Researcher: The binder covers a helical surface on our target, a HAMP domain-containing histidine kinase from Cyanophyceae.

The target sequence is: MVQSEKMSSIEQMVAGVAQEINNPVSFIHGNLGYATEYTQDLLKLIELYQQHLPNPPEDITEMLEDLDLDFLREDLDKLLKSMRMGTERITEIVKSLRTFSRLDEAQLKEVNIHESIDSTVLRNLR

The starting nanobody is: QVQLVESGGGLVQAGGSLRLACIASGRNTRFAIMAWFRQAPGKEREFVAAIERLEGTTYYGESVKGRFTISRDNAKNTVYLQMNRLKPEDTAVYFCAARRPPGDPGLGPSDFSFWGQGTQVTVSS

The two are predicted to dock like this:
């Protein structure tokens, strides 16, 4: 009885922590999508300026040589995708934690049955 | 220079349905979230429903969950609120609201920067 009540309380705390993590992670994931969209808009505008200014002033030319714009465009896309994948991975970890918490509670409840029930195998969360 | 214009309000009998529309016009109308709020006389503005633009995630106030459906047509910059099984308690001025990123994940009135003028919905018993 006491172990079952402790495990139910632990499951409730895990669920609360999971939700508190998922909320800001979901916010970051959504904002990275909008940041990607804004970045594409800026790159498109730069492309239009390049079309209308094929022989730019020296300060623009020097900056373009320093930046390597083609590389920056590709690297920025990879960076934003990597950050979005990171938020998805955090969500997966949180889901695994909740699953482990429920499995751990179920096994402890089985052991905590007041009659002759053998011990159950506990699974570790990776 | 952003305008949100609501339409589709009116008088309807309890148990009936209405469909509200909100059309966004002006510069940079690609909002992150568009939402519906409502305000009954003497009451505070209450969250009704919201829809996120990129992934289409929807959110509902507890009092309307299961009865109201929010949807959008991105090509027309329009958000809809289908209101079914209307009750006298749904009587209110319904406001369209919108916000841009970045922002708090909150869905209270203070989290929205753009507001329509509102459309009256009256549900008779």
């Amino acid at each position: 009885m006491v172990q079952s009540e402790k495990m139910s309380s632990i499951e409730q705390m895990v669920a609360g922590v999971a939700q508190e993590i998922n909320n800001p992670v979901s916010f970051i994931h959504g904002n990275l999508g909008y940041a990607t969209e804004y970045t594409q808009d800026l790159l498109k505008l730069i492309e239009l300026y390049q079309q209308h200014l094929p022989n730019p002033p020296e300060d623009i030319t020097e900056m373009l040589e320093d930046l390597d714009l083609d590389f920056l465009r590709e690297d920025l896309d990879k960076l934003l995708k990597s950050m979005r994948m990171g938020t998805e991975r955090i969500t997966e970890i949180v889901k695994s934690l909740r699953t482990f918490s429920r499995l751990d509670e179920a096994q402890l409840k089985e052991v905590n049955i007041h009659e002759s029930i053998d011990s159950t195998v506990l699974r570790n969360l990776r | 220079q952003v305008q949100l214009v609501e339409s589709g309000g009116g008088l309807v009998q309890a148990g009936g349905s209405l469909r509200l529309a909100c059309i966004a016009s002006g510069r940079n109308t690609r909002f992150a979230i568009m939402a519906w709020f409502r305000q009954a006389p003497g009451k505070e503005r209450e969250f009704v429903a919201a829809i996120e633009r990129l992934e289409g995630t929807t959110y509902y106030g507890e009092s309307v969950k299961g009865r109201f459906t929010i949807s959008r047509d991105n090509a027309k910059n329009t958000v809809y609120l289908q209101m079914n099984r209307l009750k006298p308690e749904d009587t209110a001025v319904y406001f369209c609201a919108a916000r841009r990123p970045p922002g708090d994940p909150g869905l209270g009135p203070s989290d929205f920067s753009f507001w329509g003028q509102g459309t009256q919905v009256t549900v008779s018993s």

How do they meet?

Modeller: All structures and binding outcomes here are computed, not measured. Numbering is sequential along each chain, with no antibody scheme. Target Tyr34 is surrounded by binder Ala32 in CDR1, Glu52, Arg53 and Leu54 in CDR2, and Pro101 in CDR3. Binder Arg30 forms salt bridges with target Glu37 and Asp41, binder Arg53 with Glu37, and binder Glu55 with target Arg84.

Researcher: Will the target be bound less tightly after the CDR3 mutations R100Y and G103F?

Modeller: No, more tightly, by prediction. Binder Gly103 only grazes target Phe27 and Asn31, whereas Phe103, in a shifted pose, packs against both, plus Gly30 and Tyr34, and makes a backbone hydrogen bond to Asn31. Position 100 has no stable contact either way, so burying the new phenyl ring may explain the gain, though neither mutation is isolated. Both carry forward.

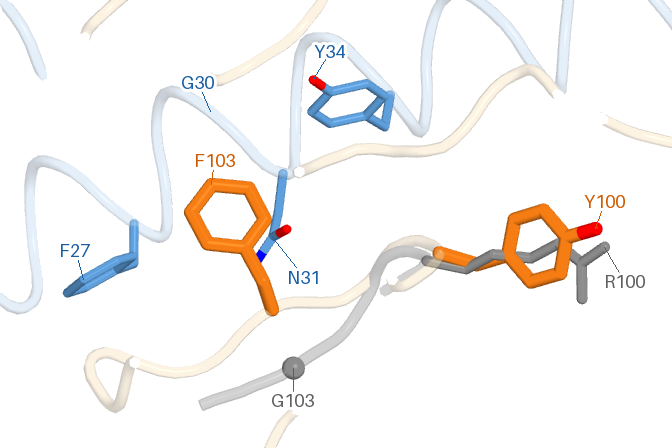
G103F and R100Y, with old side chains gray, new ones orange, and target Phe27, Gly30, Asn31 and Tyr34 blue. The close-ups each come from a single predicted structure, whose polar contacts are dashed; the text goes by what most predictions agree on, which may be fewer bonds.

Researcher: Does binding get worse or better with P101L and P102Y in CDR3?

Modeller: Much worse, most likely. Binder Pro101 rests against target Tyr34 and Tyr38, and binder Pro102 brushes Asn31. Without them the candidate cannot be placed reliably, perhaps because rigid prolines shape the loop.

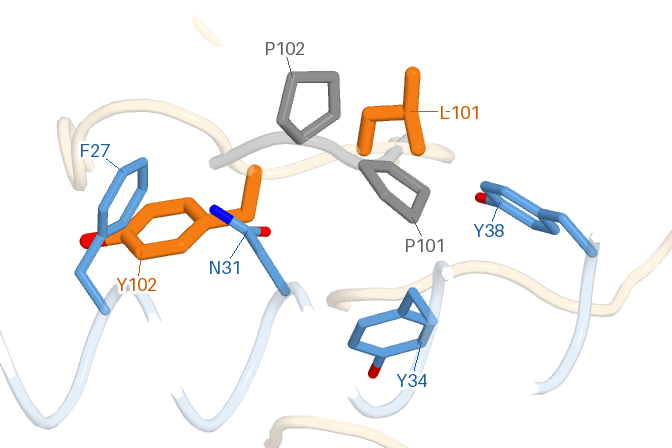
P101L and P102Y with target Phe27, Asn31, Tyr34 and Tyr38.

Researcher: Should I prioritize L54M in CDR2 with P105K and S113D in CDR3?

Modeller: Yes; predicted binding rises. Binder Met54 keeps leucine's contacts with target Gly33 and Tyr34 and adds Gly30 and Glu37, plausibly because its flexible chain lies flat over the glycines. Binder Arg53 gains packing on Tyr34 and Glu55 engages target His29, although Phe103 loses some packing. Binder Lys105 only skims target Phe27, where proline packs, and position 113 has no lasting contact. The credit cannot be divided, and this becomes the best design so far.

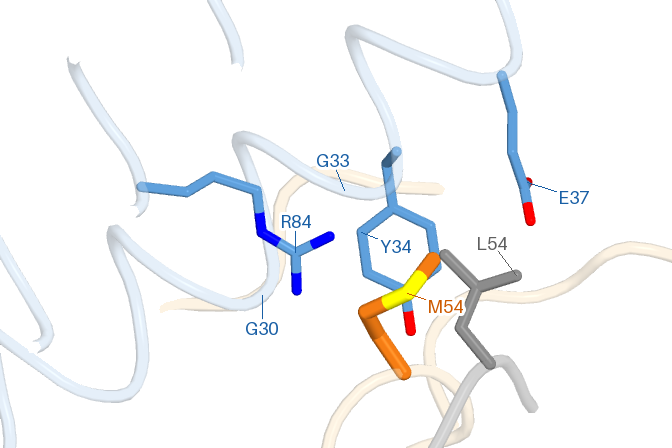
L54M with target Gly30, Gly33, Tyr34 and Glu37.

Researcher: Do M54L and G56L in CDR2 reduce binding?

Modeller: Yes, they are predicted to. Leucine at binder position 54 gives up target Gly30, as does binder Glu55, while position 56 makes no steady contact before or after. That fits a role for methionine's longer reach.

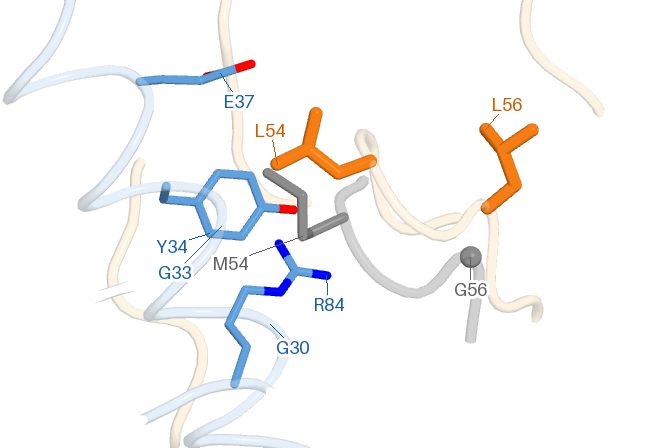
M54L and G56L with target Gly30, Gly33, Tyr34 and Glu37.

Researcher: Is binding gained or reduced with P102T and D104Y in CDR3?

Modeller: Greatly reduced, in the prediction. Binder Pro102 lightly touches target Asn31, and binder Asp104 lies against Phe27. The candidate has no dependable pose, so a change in loop shape is only a guess.

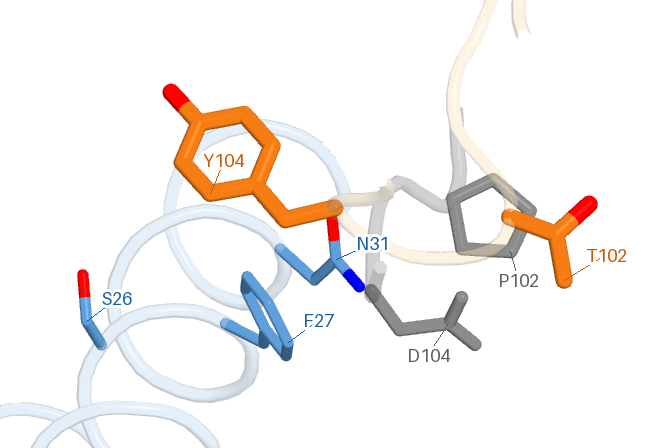
P102T and D104Y with target Ser26, Phe27 and Asn31.

Researcher: True or false: compared with the best design so far, A32F in CDR1 with D104H in CDR3 changes binding very little.

Modeller: False; modelled binding deteriorates sharply, and no convincing complex forms. Binder Ala32 sits against target Tyr34 with a backbone hydrogen bond, where a phenyl ring may not fit. Replacing binder Asp104 beside target Phe27 could also contribute.

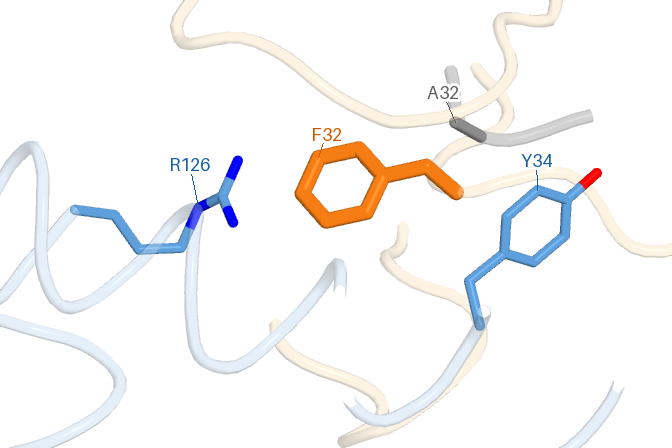
A32F with target Tyr34 and Arg126.

Researcher: Will the target be bound less tightly after M54L, Y100R and K105R?

Modeller: Yes, less tightly, by prediction. Binder Leu54 lacks methionine's packing on target Gly30 and Glu37, and binder Glu55 again loses Gly30, along with its packing on His29. Neither new CDR3 arginine holds a contact. Both returns to leucine fare worse, though neither comes alone.

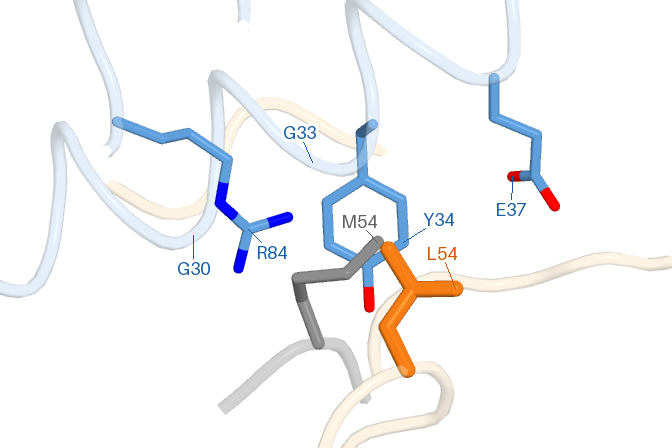
M54L with target Gly30, Gly33, Tyr34 and Glu37.

Researcher: Does binding get worse or better with R53K and F103L?

Modeller: Worse, most likely. Binder Lys53 keeps the salt bridge to target Glu37 but loses arginine's packing and backbone hydrogen bond with Tyr34, and binder Glu55 loosens its hold. Binder Leu103 actually touches more of the helix than phenylalanine does, so wider contact at one position guarantees nothing.

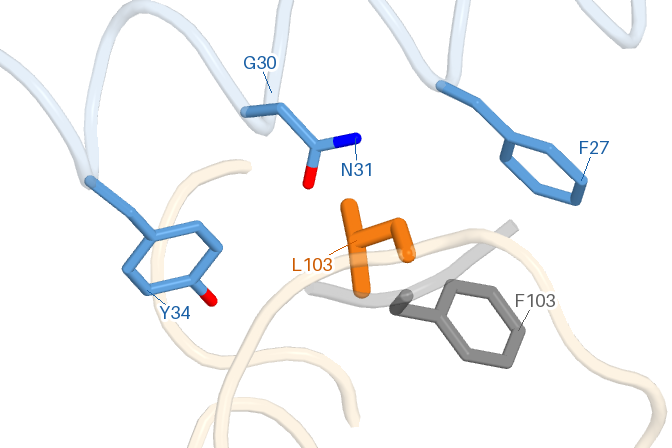
F103L with target Phe27, Gly30, Asn31 and Tyr34.

Researcher: Should I prioritize M54F with E55G in CDR2?

Modeller: No; expected binding falls steeply, and the pose is uncertain. Glycine removes the binder side chain that reaches target His29 and Arg84, and a rigid ring may follow the helix less well than methionine.

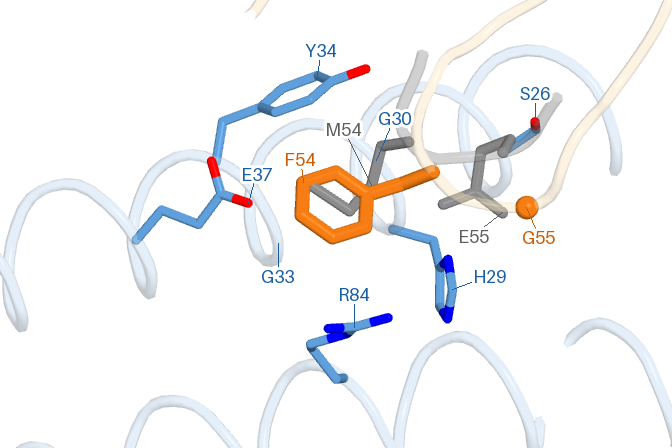
M54F and E55G with target His29, Gly30, Tyr34 and Arg84.

Researcher: Does F31Y in CDR1, together with F103N, reduce binding?

Modeller: Yes, severely, according to the prediction, which gives no reliable pose. Binder Phe31 only grazes target Tyr34, while binder Phe103 leans on Phe27. Small, polar asparagine is probably a poor partner for that target ring, but either mutation could matter.

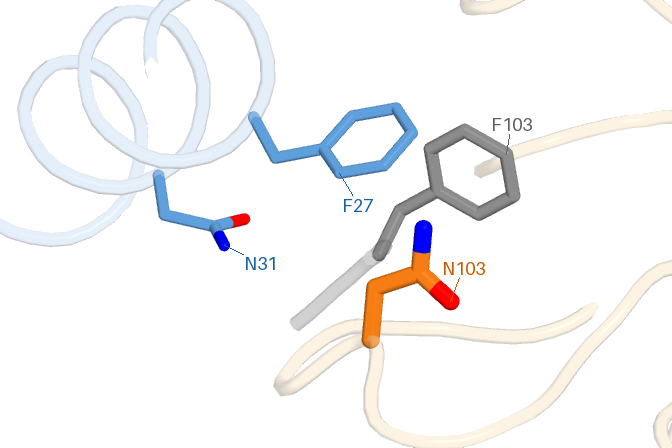
F103N, laid onto the earlier design's pose, with target Phe27 and Asn31.

Researcher: Is binding gained or reduced with F31Y and R53N?

Modeller: Much reduced, as computed, with no settled placement. Asparagine cannot replace binder Arg53's salt bridge to target Glu37. F31Y recurs here, however, so its added hydroxyl may also be costly.

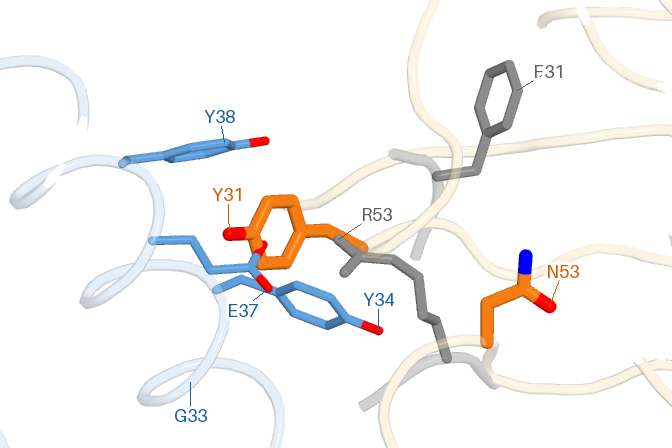
F31Y and R53N, laid onto the earlier design's pose, with target Tyr34, Glu37 and Tyr38.

Researcher: True or false: A32I with F103V changes binding very little.

Modeller: False; predicted binding deteriorates greatly, leaving the new contacts unclear. Branched isoleucine may crowd target Tyr34 where alanine fits, and valine may be too short to reach target Phe27.

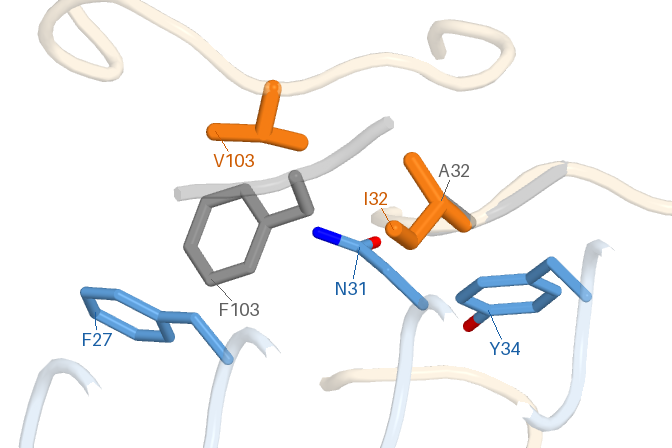
A32I and F103V, laid onto the earlier design's pose, with target Phe27, Asn31 and Tyr34.

Researcher: Will the target be bound less tightly after R53E and F103L?

Modeller: Yes, far less tightly in the model, with no trustworthy pose. This differs from the R53K and F103L candidate only at binder position 53, so the larger loss points to glutamate, probably repelled by target Glu37.

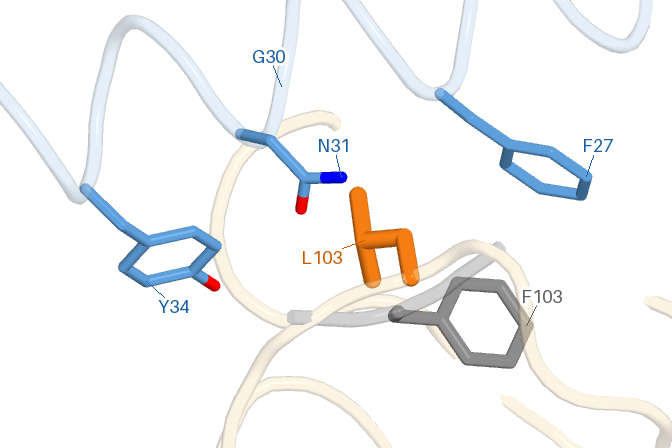
F103L with target Phe27, Gly30, Asn31 and Tyr34.

Researcher: Does binding get worse or better with E55R and F103P?

Modeller: Far worse, most likely. Binder Arg55 hydrogen-bonds to target Ser26 and His29, but loses Gly30 and the salt bridge to Arg84, now a like charge. Binder Pro103 touches target Tyr34 instead of Phe27 and drops the backbone bond to Asn31, possibly because proline has no amide hydrogen.

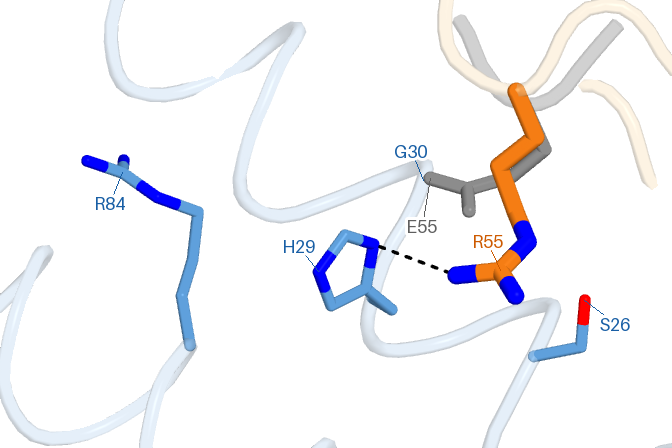
E55R with target Ser26, His29, Gly30 and Arg84.

Researcher: Should I prioritize R99K and K105G in CDR3?

Modeller: Yes; binding is predicted to rise, though the contacts don't explain why. Binder position 99 has no stable contact, position 105 still only brushes target Phe27, and binder Glu52 even loses Tyr34. Both mutations join the best design so far.

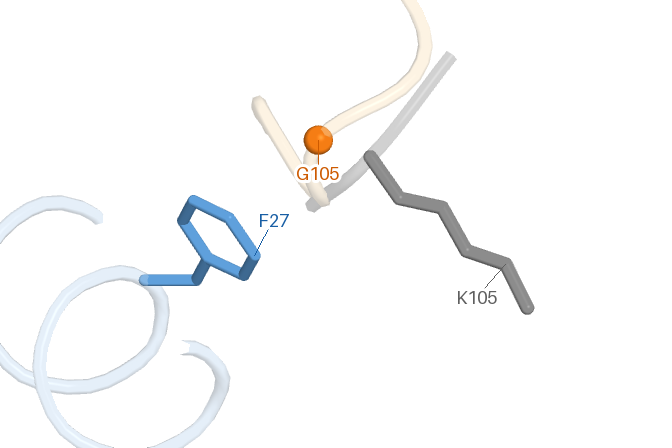
K105G with target Phe27.

Researcher: Do M54T and Y59V in CDR2 reduce binding?

Modeller: Yes, by a large predicted margin. The pose shifts, and binder Thr54 retains only packing on target Tyr34, perhaps being too short to cover Gly30 and Gly33. Binder Glu55 also loses Gly30, and Val59 lacks tyrosine's faint touch on target Phe27.

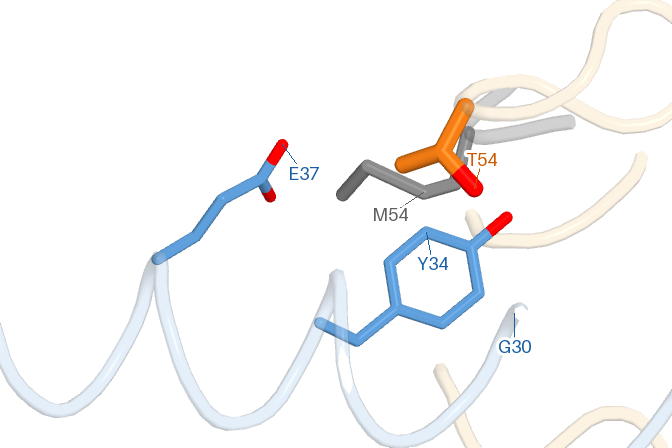
M54T, with the old binder laid onto the new pose, beside target Gly30, Tyr34 and Glu37.

Researcher: Is binding gained or reduced with F31V and P101V?

Modeller: Strongly reduced, as modelled. Binder Val101 still packs against target Tyr34 and Tyr38, but binder Val31 loses a glancing contact with Tyr34, and binder Asp104 loses a hydrogen bond to Asn31. Since binder Glu52 and Arg53 regain bonds to Tyr34, the contacts hardly explain so large a drop.

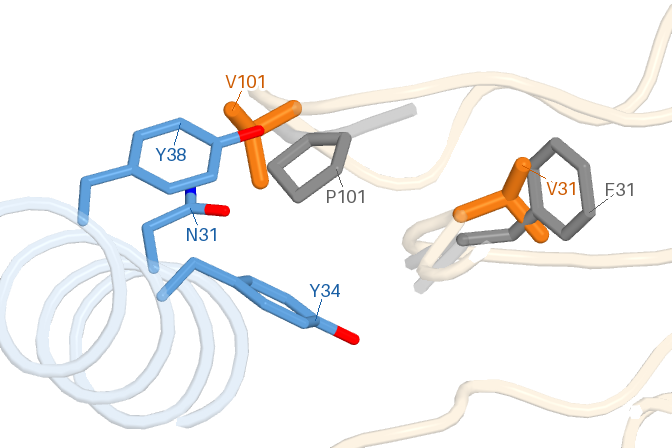
F31V and P101V with target Asn31, Tyr34 and Tyr38.

Researcher: True or false: F31T, A32L and F103L together change binding very little.

Modeller: False; computed binding deteriorates badly, and no clear pose emerges. Leucine at binder position 32 may crowd target Tyr34, but the candidate also loses the aromatic rings beside target Tyr34 and Phe27, so the causes cannot be separated.

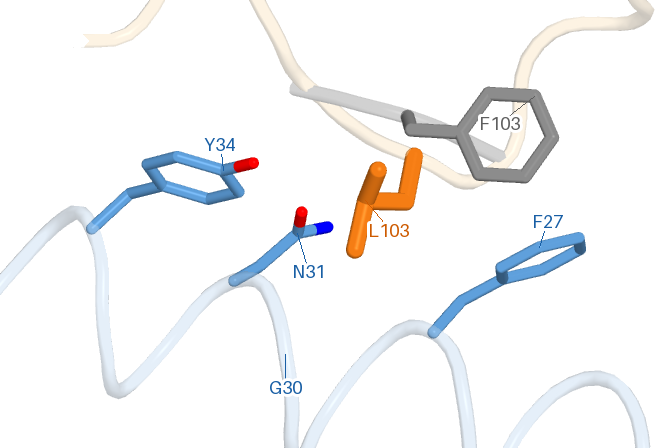
F103L with target Phe27, Gly30, Asn31 and Tyr34.

Researcher: Which design is best overall?

Modeller: The one carrying L54M, R99K, R100Y, G103F, P105G and S113D relative to the start. Its predicted binding is far better, with moderate confidence in the interface.

Its sequence is: QVQLVESGGGLVQAGGSLRLACIASGRNTRFAIMAWFRQAPGKEREFVAAIERMEGTTYYGESVKGRFTISRDNAKNTVYLQMNRLKPEDTAVYFCAAKYPPFDGGLGPSDFDFWGQGTQVTVSS

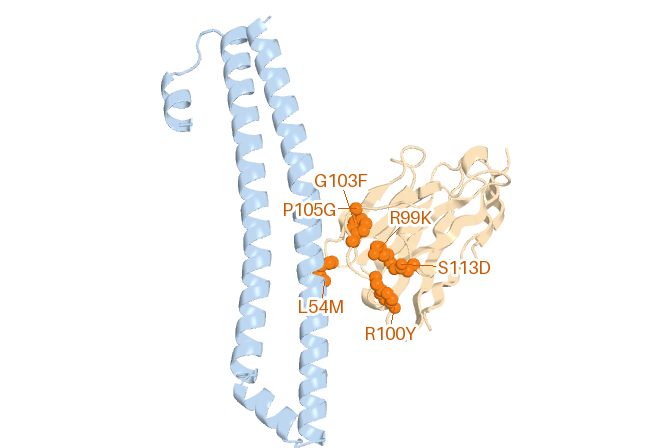
The whole final complex, with the target pale blue, the binder pale orange and side chains that differ from the start as orange spheres.

Researcher: What does this target want from a binder?

Modeller: The predictions favor close packing along the target helix, though these mutations come in groups, so individual preferences are inferences. Around target Tyr34, they favor small Ala32 and rigid Pro101 on the binder, with flexible Met54 covering target Gly30 and Gly33. Aromatic Phe103 on the binder suits target Phe27 and makes a backbone bond to Asn31. Charges should complement: binder Arg53 with target Glu37, binder Glu55 with target Arg84, and binder Arg30, never varied, with target Asp41.

On the binder, the predictions argue against bulk at 32, charge reversal at 53 or 55, and shorter or ring-bearing side chains at 54. They also disfavor every candidate that replaces Phe31, Pro101, Pro102, Phe103 or Asp104, so even a residue with little contact may not be free to change.